# Reading a minibinder's interface with a DUF11 protein

The target is a DUF11 domain-containing protein from Steroidobacteraceae. Its site spans strands and loops that offer several arginines, aromatic rings, prolines and exposed backbone.

Target sequence: MKSLVLVSAWLTTFATLAGATEAVELRTQLVAEVRETTGPAERPVFRLVPATRLSQGQVVYYTVRITNPTPVFANKVQVSQLIPANTTYLPGSAAGPGAEIEFSIDGGQSFGRPENLKQTDGTRAPPARYTHIRWTLENPLAPGATALARFRATFN

The starting binder, a helical 92-residue minibinder: MRTLEELLREIYKYKEEVPYVDPEDLEEFKKQFKRLEEEFEKEYKREMKKAKSKERRKELRELYGSLKGEKKFFDALVKEIEEELREYREEQ

Predicted complex (target, then binder):
């Protein structure tokens, strides 16, 4: 938390505790799962289990849980998530609850849509270069609710 | 008659289950979500017609916005499941 310094600067009594990111009233949690599918084609069984042992090429399902624990609507919610190490973002897999979805290739310093993310040679950045996903919720998150944001990545 | 808040709370609960839905149950899940959405829209229209203040109309729009967001997420999850079902069947 880089806000350790901010708390010391802000009002200085409590100032050291000022909610650095304004998800300060929001709680986030990353869940990593893999899907196992069994059974006959006409009645398959889908099962999500914790992603504890990964093989090269395995698709990991990531869910970001965004909880508004307050009694009021949370507006203008923006959440950034690091794409886990040793994975490659799976194009098209990001989803959110009415969210603008942007990506970073520079460690979260700037974000843009895939078509606008350019490498230094002017070509579009490949998904392997993506470092972060950012969801900007276009709609309020209701009191006490948990919104889900999701993406998949291939384990390298 | 359920209130908008009650309907929205049901919708939030419902979307938490979708990632774990077996494919054979998916069409029923979609129908149930659609019924919740339709009930919400009917109640939203009723409440908006009754709204007398700017503050109440803003609250109603926020509730509706939350529904629209949850619908987009639900649709994305359904698509994910449908794609995986198709791929699984092609491999069998």
């Amino acid at each position: 938390m880089k806000s350790l310094v901010l708390v010391s600067a802000w009002l200085t009594t409590f100032a050291t505790l000022a909610g650095a990111t304004e998800a300060v009233e929001l709680r986030t949690q990353l869940v990593a799962e893999v899907r196992e599918t069994t059974g006959p084609a006409e009645r398959p069984v889908f099962r999500l289990v914790p992603a504890t042992r990964l093989s090269q090429g395995q698709v990991v399902y990531y869910t970001v849980r965004i909880t508004n624990p307050t009694p009021v609507f949370a507006n203008k919610v923006q959440v950034s998530q690091l794409i886990p190490a040793n994975t490659t973002y799976l194009p098209g897999s990001a989803a959110g609850p009415g969210a603008e979805i942007e990506f970073s290739i520079d460690g979260g310093q700037s974000f843009g849509r895939p078509e606008n993310l350019k490498q230094t040679d002017g070509t579009r950045a490949p998904p392997a270069r993506y470092t972060h996903i950012r969801w900007t919720l276009e709609n309020p998150l209701a009191p006490g609710a948990t919104a889900l944001a999701r993406f998949r990545a291939t384990f390298n | 008659m359920r209130t908008l808040e009650e309907l929205l709370r049901e919708i939030y609960k419902y979307k938490e289950e979708v990632p774990y839905v077996d494919p054979e149950d998916l069409e029923e899940f979609k129908k149930q979500f659609k019924r919740l959405e339709e009930e919400f829209e009917k109640e939203y229209k009723r409440e908006m017609k009754k709204a007398k203040s700017k503050e109440r109309r803003k609250e109603l729009r926020e509730l509706y916005g939350s529904l629209k967001g949850e619908k987009k997420f639900f649709d994305a999850l359904v698509k994910e499941i449908e794609e995986e079902l198709r791929e699984y069947r092609e491999e069998q």

Every structure and binding effect described here is computed, not measured. Each mutant is compared with the parent sequence, meaning the best design so far.

## 1. D22F + E80V

How does D22F + E80V fare against the parent sequence? It is predicted to fare far worse, with no reliable pose. Binder Asp22 hydrogen-bonds to the backbone of target Phe46, while binder Glu80 pairs with target Arg35 and Arg150. Valine cannot balance those charges, though either replacement could be responsible.

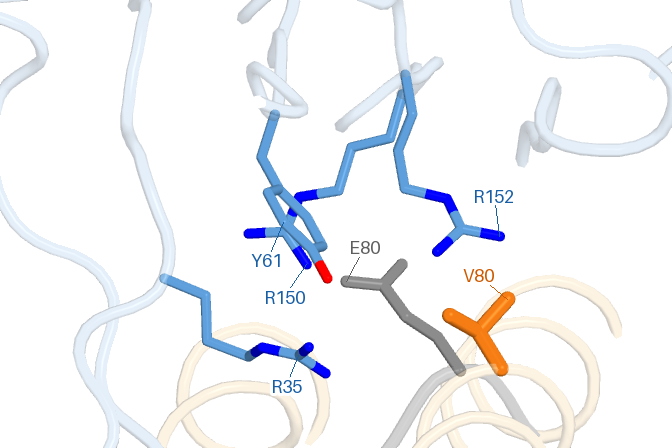
E80V near target Arg35, Tyr61 and Arg150, with the old side chain gray, the new orange and the target's residues blue. Each close-up shows one of several predicted models, with close polar atoms joined by dashes; the discussion ignores those that don't recur across predictions.

## 2. G65Q

What is the likely effect of G65Q? A predicted loss in binding. Gly65, on binder helix 3, only grazes target Asn139. Glutamine reaches target Pro140, but binder Phe73 loses target Ala149, suggesting that the added bulk disturbs how the helix sits.

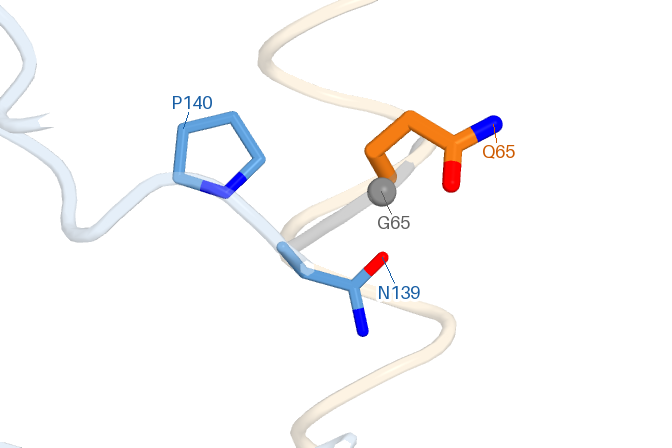
G65Q beside target Asn139 and Pro140.

## 3. L63K + E80M

Is L63K + E80M worth synthesizing for tighter binding? No, it is expected to bind far worse, and no convincing complex emerges. Lysine puts charge where binder Leu63 meets target Phe73, and methionine removes binder Glu80's salt bridges. Losing this acid again casts suspicion on it without isolating its effect.

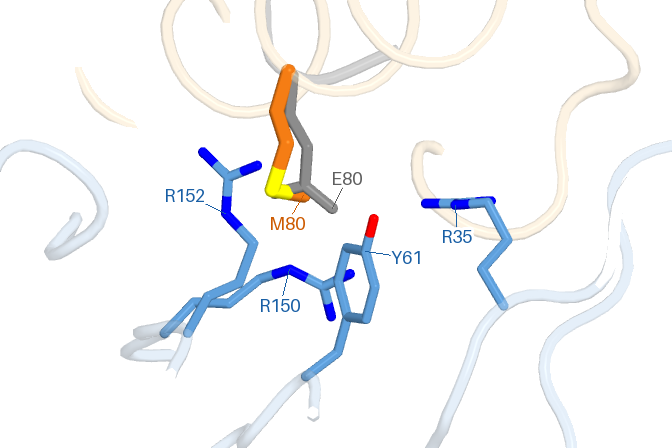
E80M laid onto the parent's pose, near target Arg35, Tyr61 and Arg150.

## 4. Y12Q

Does Y12Q leave binding intact? No, it impairs predicted binding. Tyr12 on binder helix 1 covers target Leu141, Ala142 and Ala145, whereas glutamine just brushes the last. The lost nonpolar packing apparently outweighs new salt bridges from binder Glu80 and Glu84 to target Arg152.

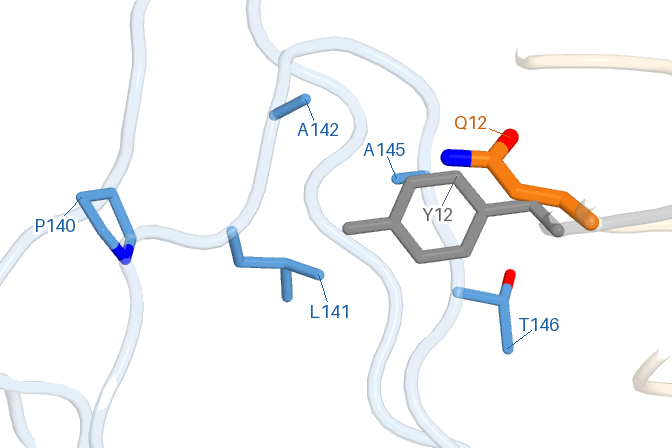
Y12Q beside target Leu141, Ala142 and Ala145.

## 5. G69I + E84K

Is G69I + E84K harmful or helpful? Very harmful, by prediction, leaving the pose uncertain. Binder Gly69 shares a backbone hydrogen bond with target Gly98, a close approach that isoleucine may obstruct. Lysine reverses binder Glu84's charge beside target Arg35. Either could unseat helix 3.

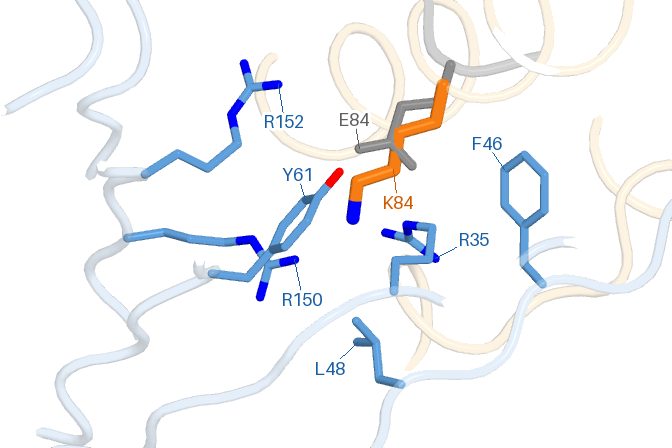
E84K laid onto the parent's pose, near target Arg35, Phe46 and Tyr61.

## 6. E62F + R89D

How does E62F + R89D compare with the parent sequence? It fares about equally in the model. Phenylalanine keeps binder Glu62's contact with target Pro140 but loses target Phe73. Aspartate gives up binder Arg89's hydrogen bond to the backbone of target Ala41, where binder Tyr88 now bonds, perhaps compensating.

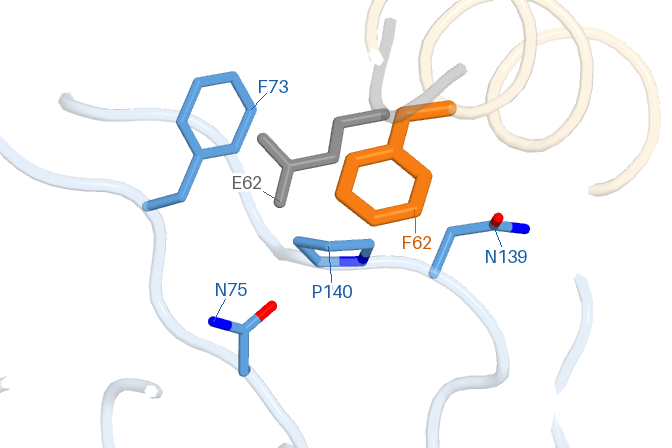
E62F near target Phe73 and Pro140.

## 7. E62W

What is E62W likely to do? It gives a predicted gain in binding and joins the parent sequence. Like glutamate, tryptophan lies against target Phe73 and Pro140, but its broad ring probably covers these nonpolar surfaces better. Binder Glu59 also gains contact with target Phe73.

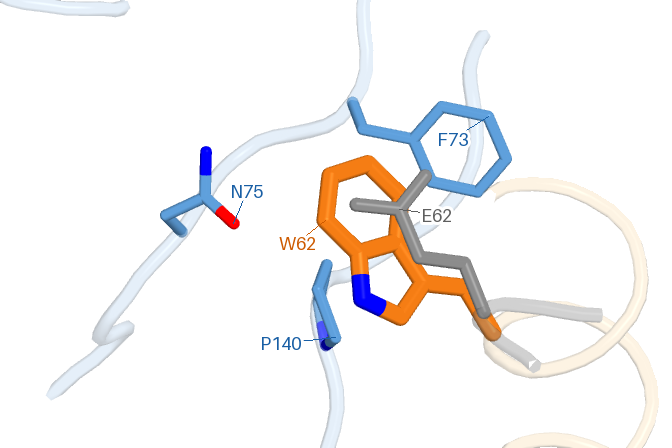
E62W with target Phe73, Asn75 and Pro140.

## 8. E84L + Y88R

Is E84L + Y88R worth making for tighter binding? No, modelled binding is far worse, without a dependable pose. Leucine cannot reproduce binder Glu84's salt bridge to target Arg35 or hydrogen bond to target Tyr61. Arginine replaces binder Tyr88's ring, which nestles against target Thr37, Gly39, Ala41 and Pro44. Their separate costs are unknown.

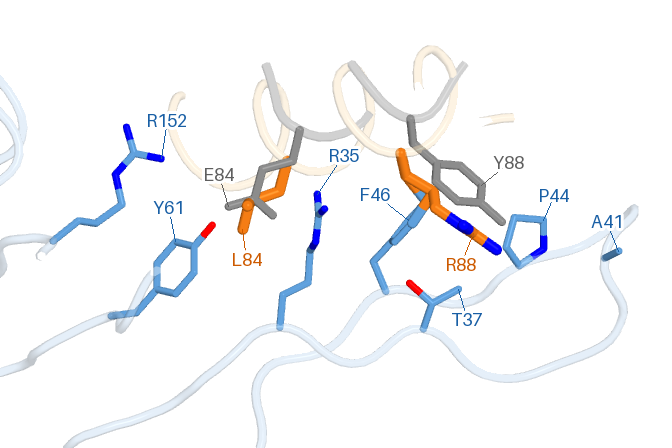
E84L + Y88R among target Arg35, Thr37, Pro44 and Tyr61.

## 9. R2K

Does R2K leave binding intact? Yes, predicted binding is essentially untouched, and the parent sequence stays. Neither side chain at binder position 2 makes lasting contact with the target.

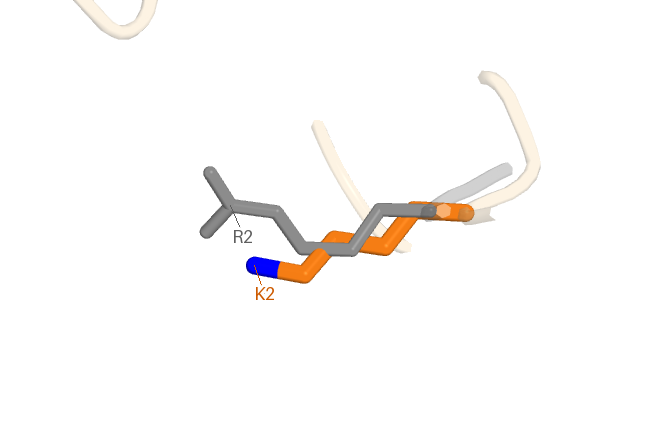
R2K, with no target residue close enough to draw.

## 10. D22Q + E59L

Is D22Q + E59L harmful or helpful? Very helpful, the prediction says, and both replacements are carried forward. Binder Gln22 retains aspartate's contacts with target Val45 and the Phe46 backbone, while binder position 59 lets go of target Phe73.

The benefit may be indirect: binder Trp62 gains hydrogen bonds with target Asn139 and the Pro140 backbone, although some contacts elsewhere disappear. Removing two acids might also ease repulsion within the binder. Neither replacement can take sole credit.

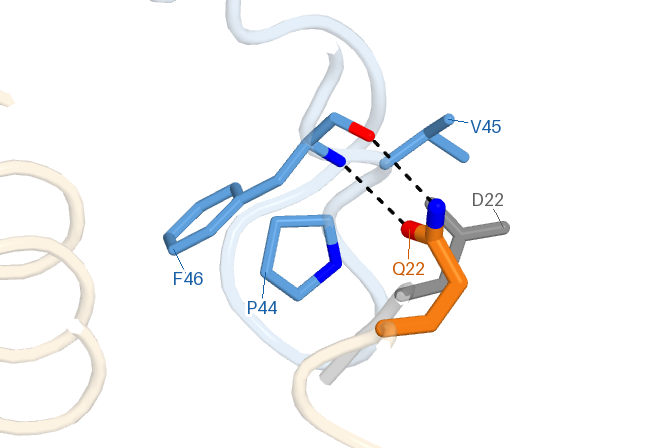
D22Q beside target Pro44, Val45 and Phe46.

## 11. E70Q

How does E70Q fare against the parent sequence? Its computed binding is worse. Binder Glu70 has no stable target partner, and glutamine merely skims target Pro97. The contacts do not explain the loss.

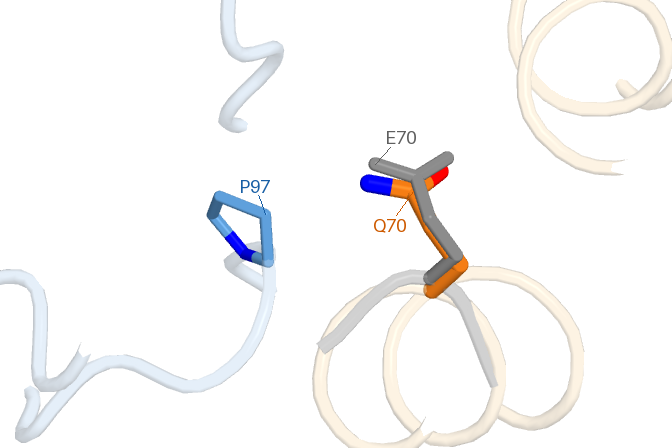
E70Q near target Pro97.

## 12. S66I

What is the likely effect of S66I? No real change is predicted. Binder Ser66's hydrogen bond to target Asn139 gives way to packing against target Pro140. Binder Trp62 loses its hydrogen bonds while other packing grows, so the exchanges seem to cancel. Serine stays.

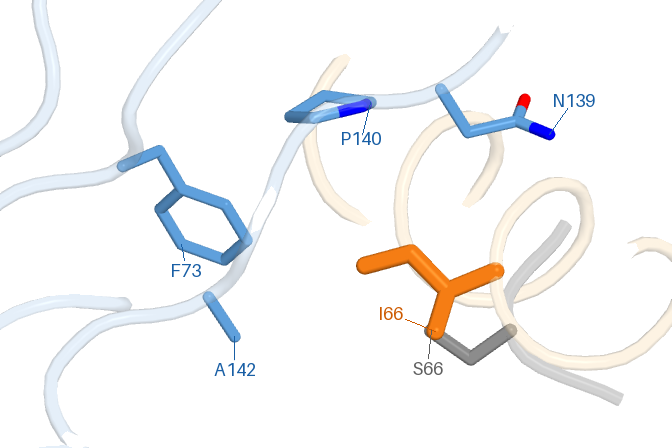
S66I beside target Asn139 and Pro140.

## 13. L63M

Is L63M worth synthesizing for tighter binding? Probably not, as modelled binding looks unchanged. Binder Leu63 no longer touches the target consistently, and neither does the similarly hydrophobic methionine.

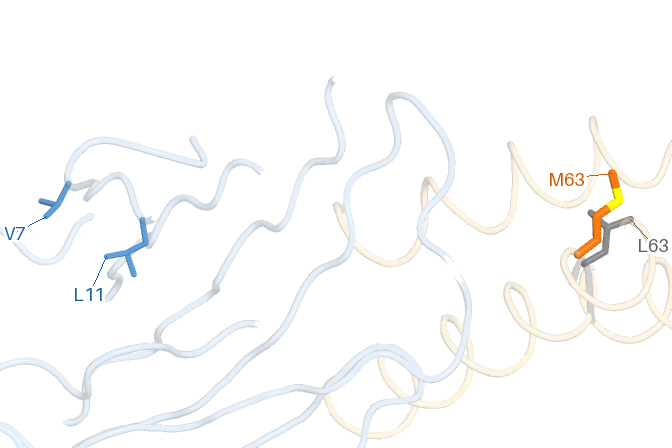
L63M with target Val7 and Leu11.

## 14. K72E

Does K72E leave binding intact? Yes, it is predicted to be much the same, and lysine is retained. Binder Lys72's salt bridge to target Glu138 disappears, but glutamate hydrogen-bonds to the backbone of target Gly98, possibly offsetting the loss.

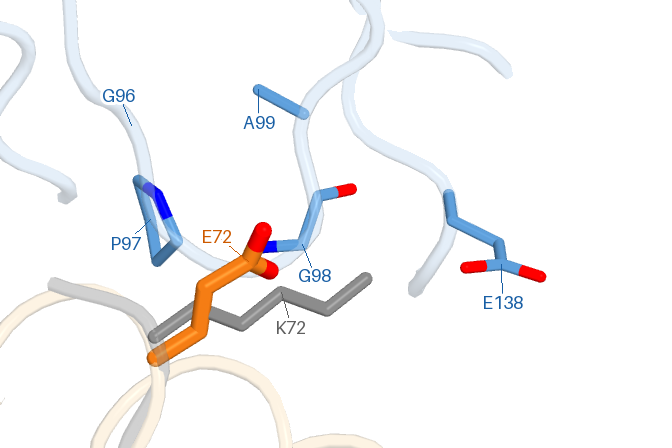
K72E near target Gly98 and Glu138.

## 15. L85Y

Is L85Y harmful or helpful? Strongly harmful in the model. Binder Leu85 fits against target Pro44 and Phe46, while tyrosine keeps only the latter. Far away, binder Lys15 loses target Thr146 and Leu148, and binder Glu16 loses target Arg65. The larger ring may pry the interface out of alignment.

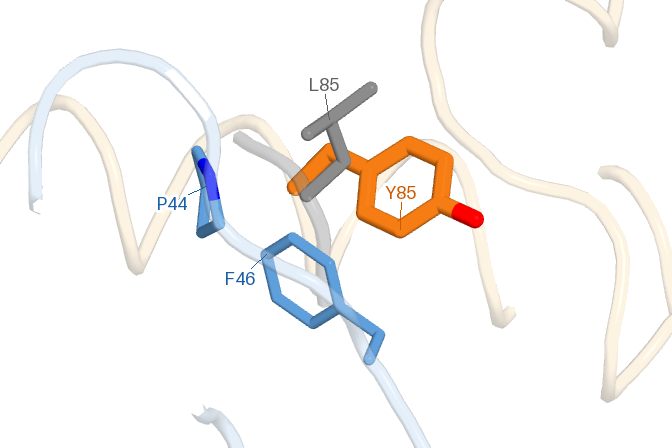
L85Y beside target Pro44 and Phe46.

## 16. E6A + F73Y

How does E6A + F73Y compare with the parent sequence? It is predicted to fare worse, and the pose shifts. Binder Phe73 rests on target Ala95, Gly96, Leu148, Ala149 and Arg150. Tyrosine instead meets target Pro91 and Gly92, hydrogen-bonding to the proline's backbone. Its hydroxyl may suit the original, largely nonpolar patch poorly. Binder position 6 makes no persistent contact, but E6A could still contribute.

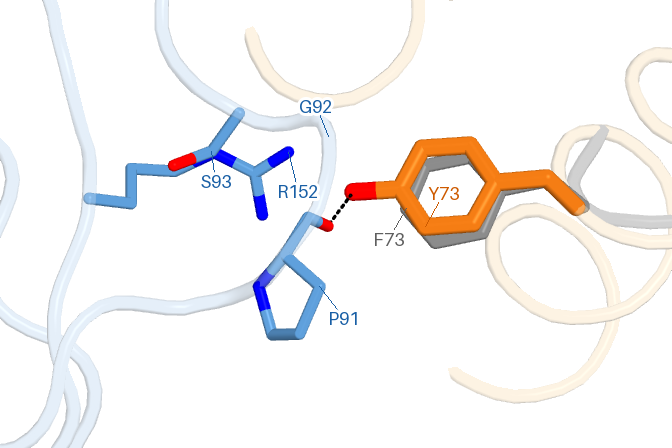
F73Y near target Pro91 and Gly92, with the old binder laid onto the new pose.

## 17. W62I + L85Y

What is the likely effect of W62I + L85Y? A large predicted loss. Isoleucine still touches target Phe73 and Pro140 but lacks binder Trp62's hydrogen bonds and wider reach, and tyrosine again misses target Pro44. Since L85Y alone is very damaging, the cost of W62I remains unclear.

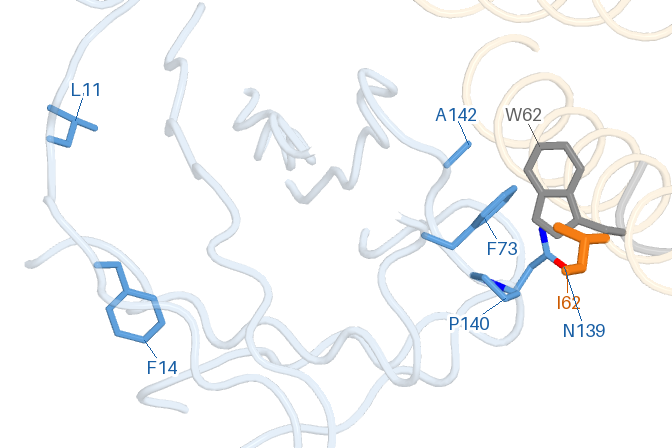
W62I near target Phe73, Asn139, Pro140 and Ala142.

## What the target wants

The best design is E62W + D22Q + E59L, predicted to bind far better than the start.

Final sequence: MRTLEELLREIYKYKEEVPYVQPEDLEEFKKQFKRLEEEFEKEYKREMKKAKSKERRKLLRWLYGSLKGEKKFFDALVKEIEEELREYREEQ

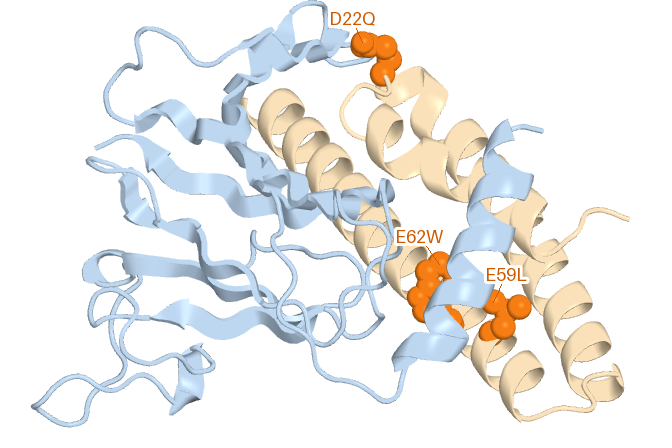
The final complex, with the target pale blue, the binder pale orange and side chains that differ from the start as orange spheres.

The predictions favor an interface carried largely by binder helix 3. Tryptophan at position 62, over target Phe73 and Pro140, is the one individually demonstrated gain. Leucine at binder position 85 suits target Pro44 and Phe46. Paired replacements suggest keeping binder Phe73 on the patch around target Leu148, binder Glu80 and Glu84 facing the target's arginines, and binder Tyr88 against target Thr37 and Pro44.

Elsewhere on the binder, the predictions favor Gln22 with Leu59, tyrosine at 12 and glutamate at 70, while positions 2, 63, 66 and 72 tolerate the replacements tried. They argue against extra bulk at 65 and 85 and, less certainly, against bulk at 69, a hydroxyl at 73 or removing the acids at 80 and 84.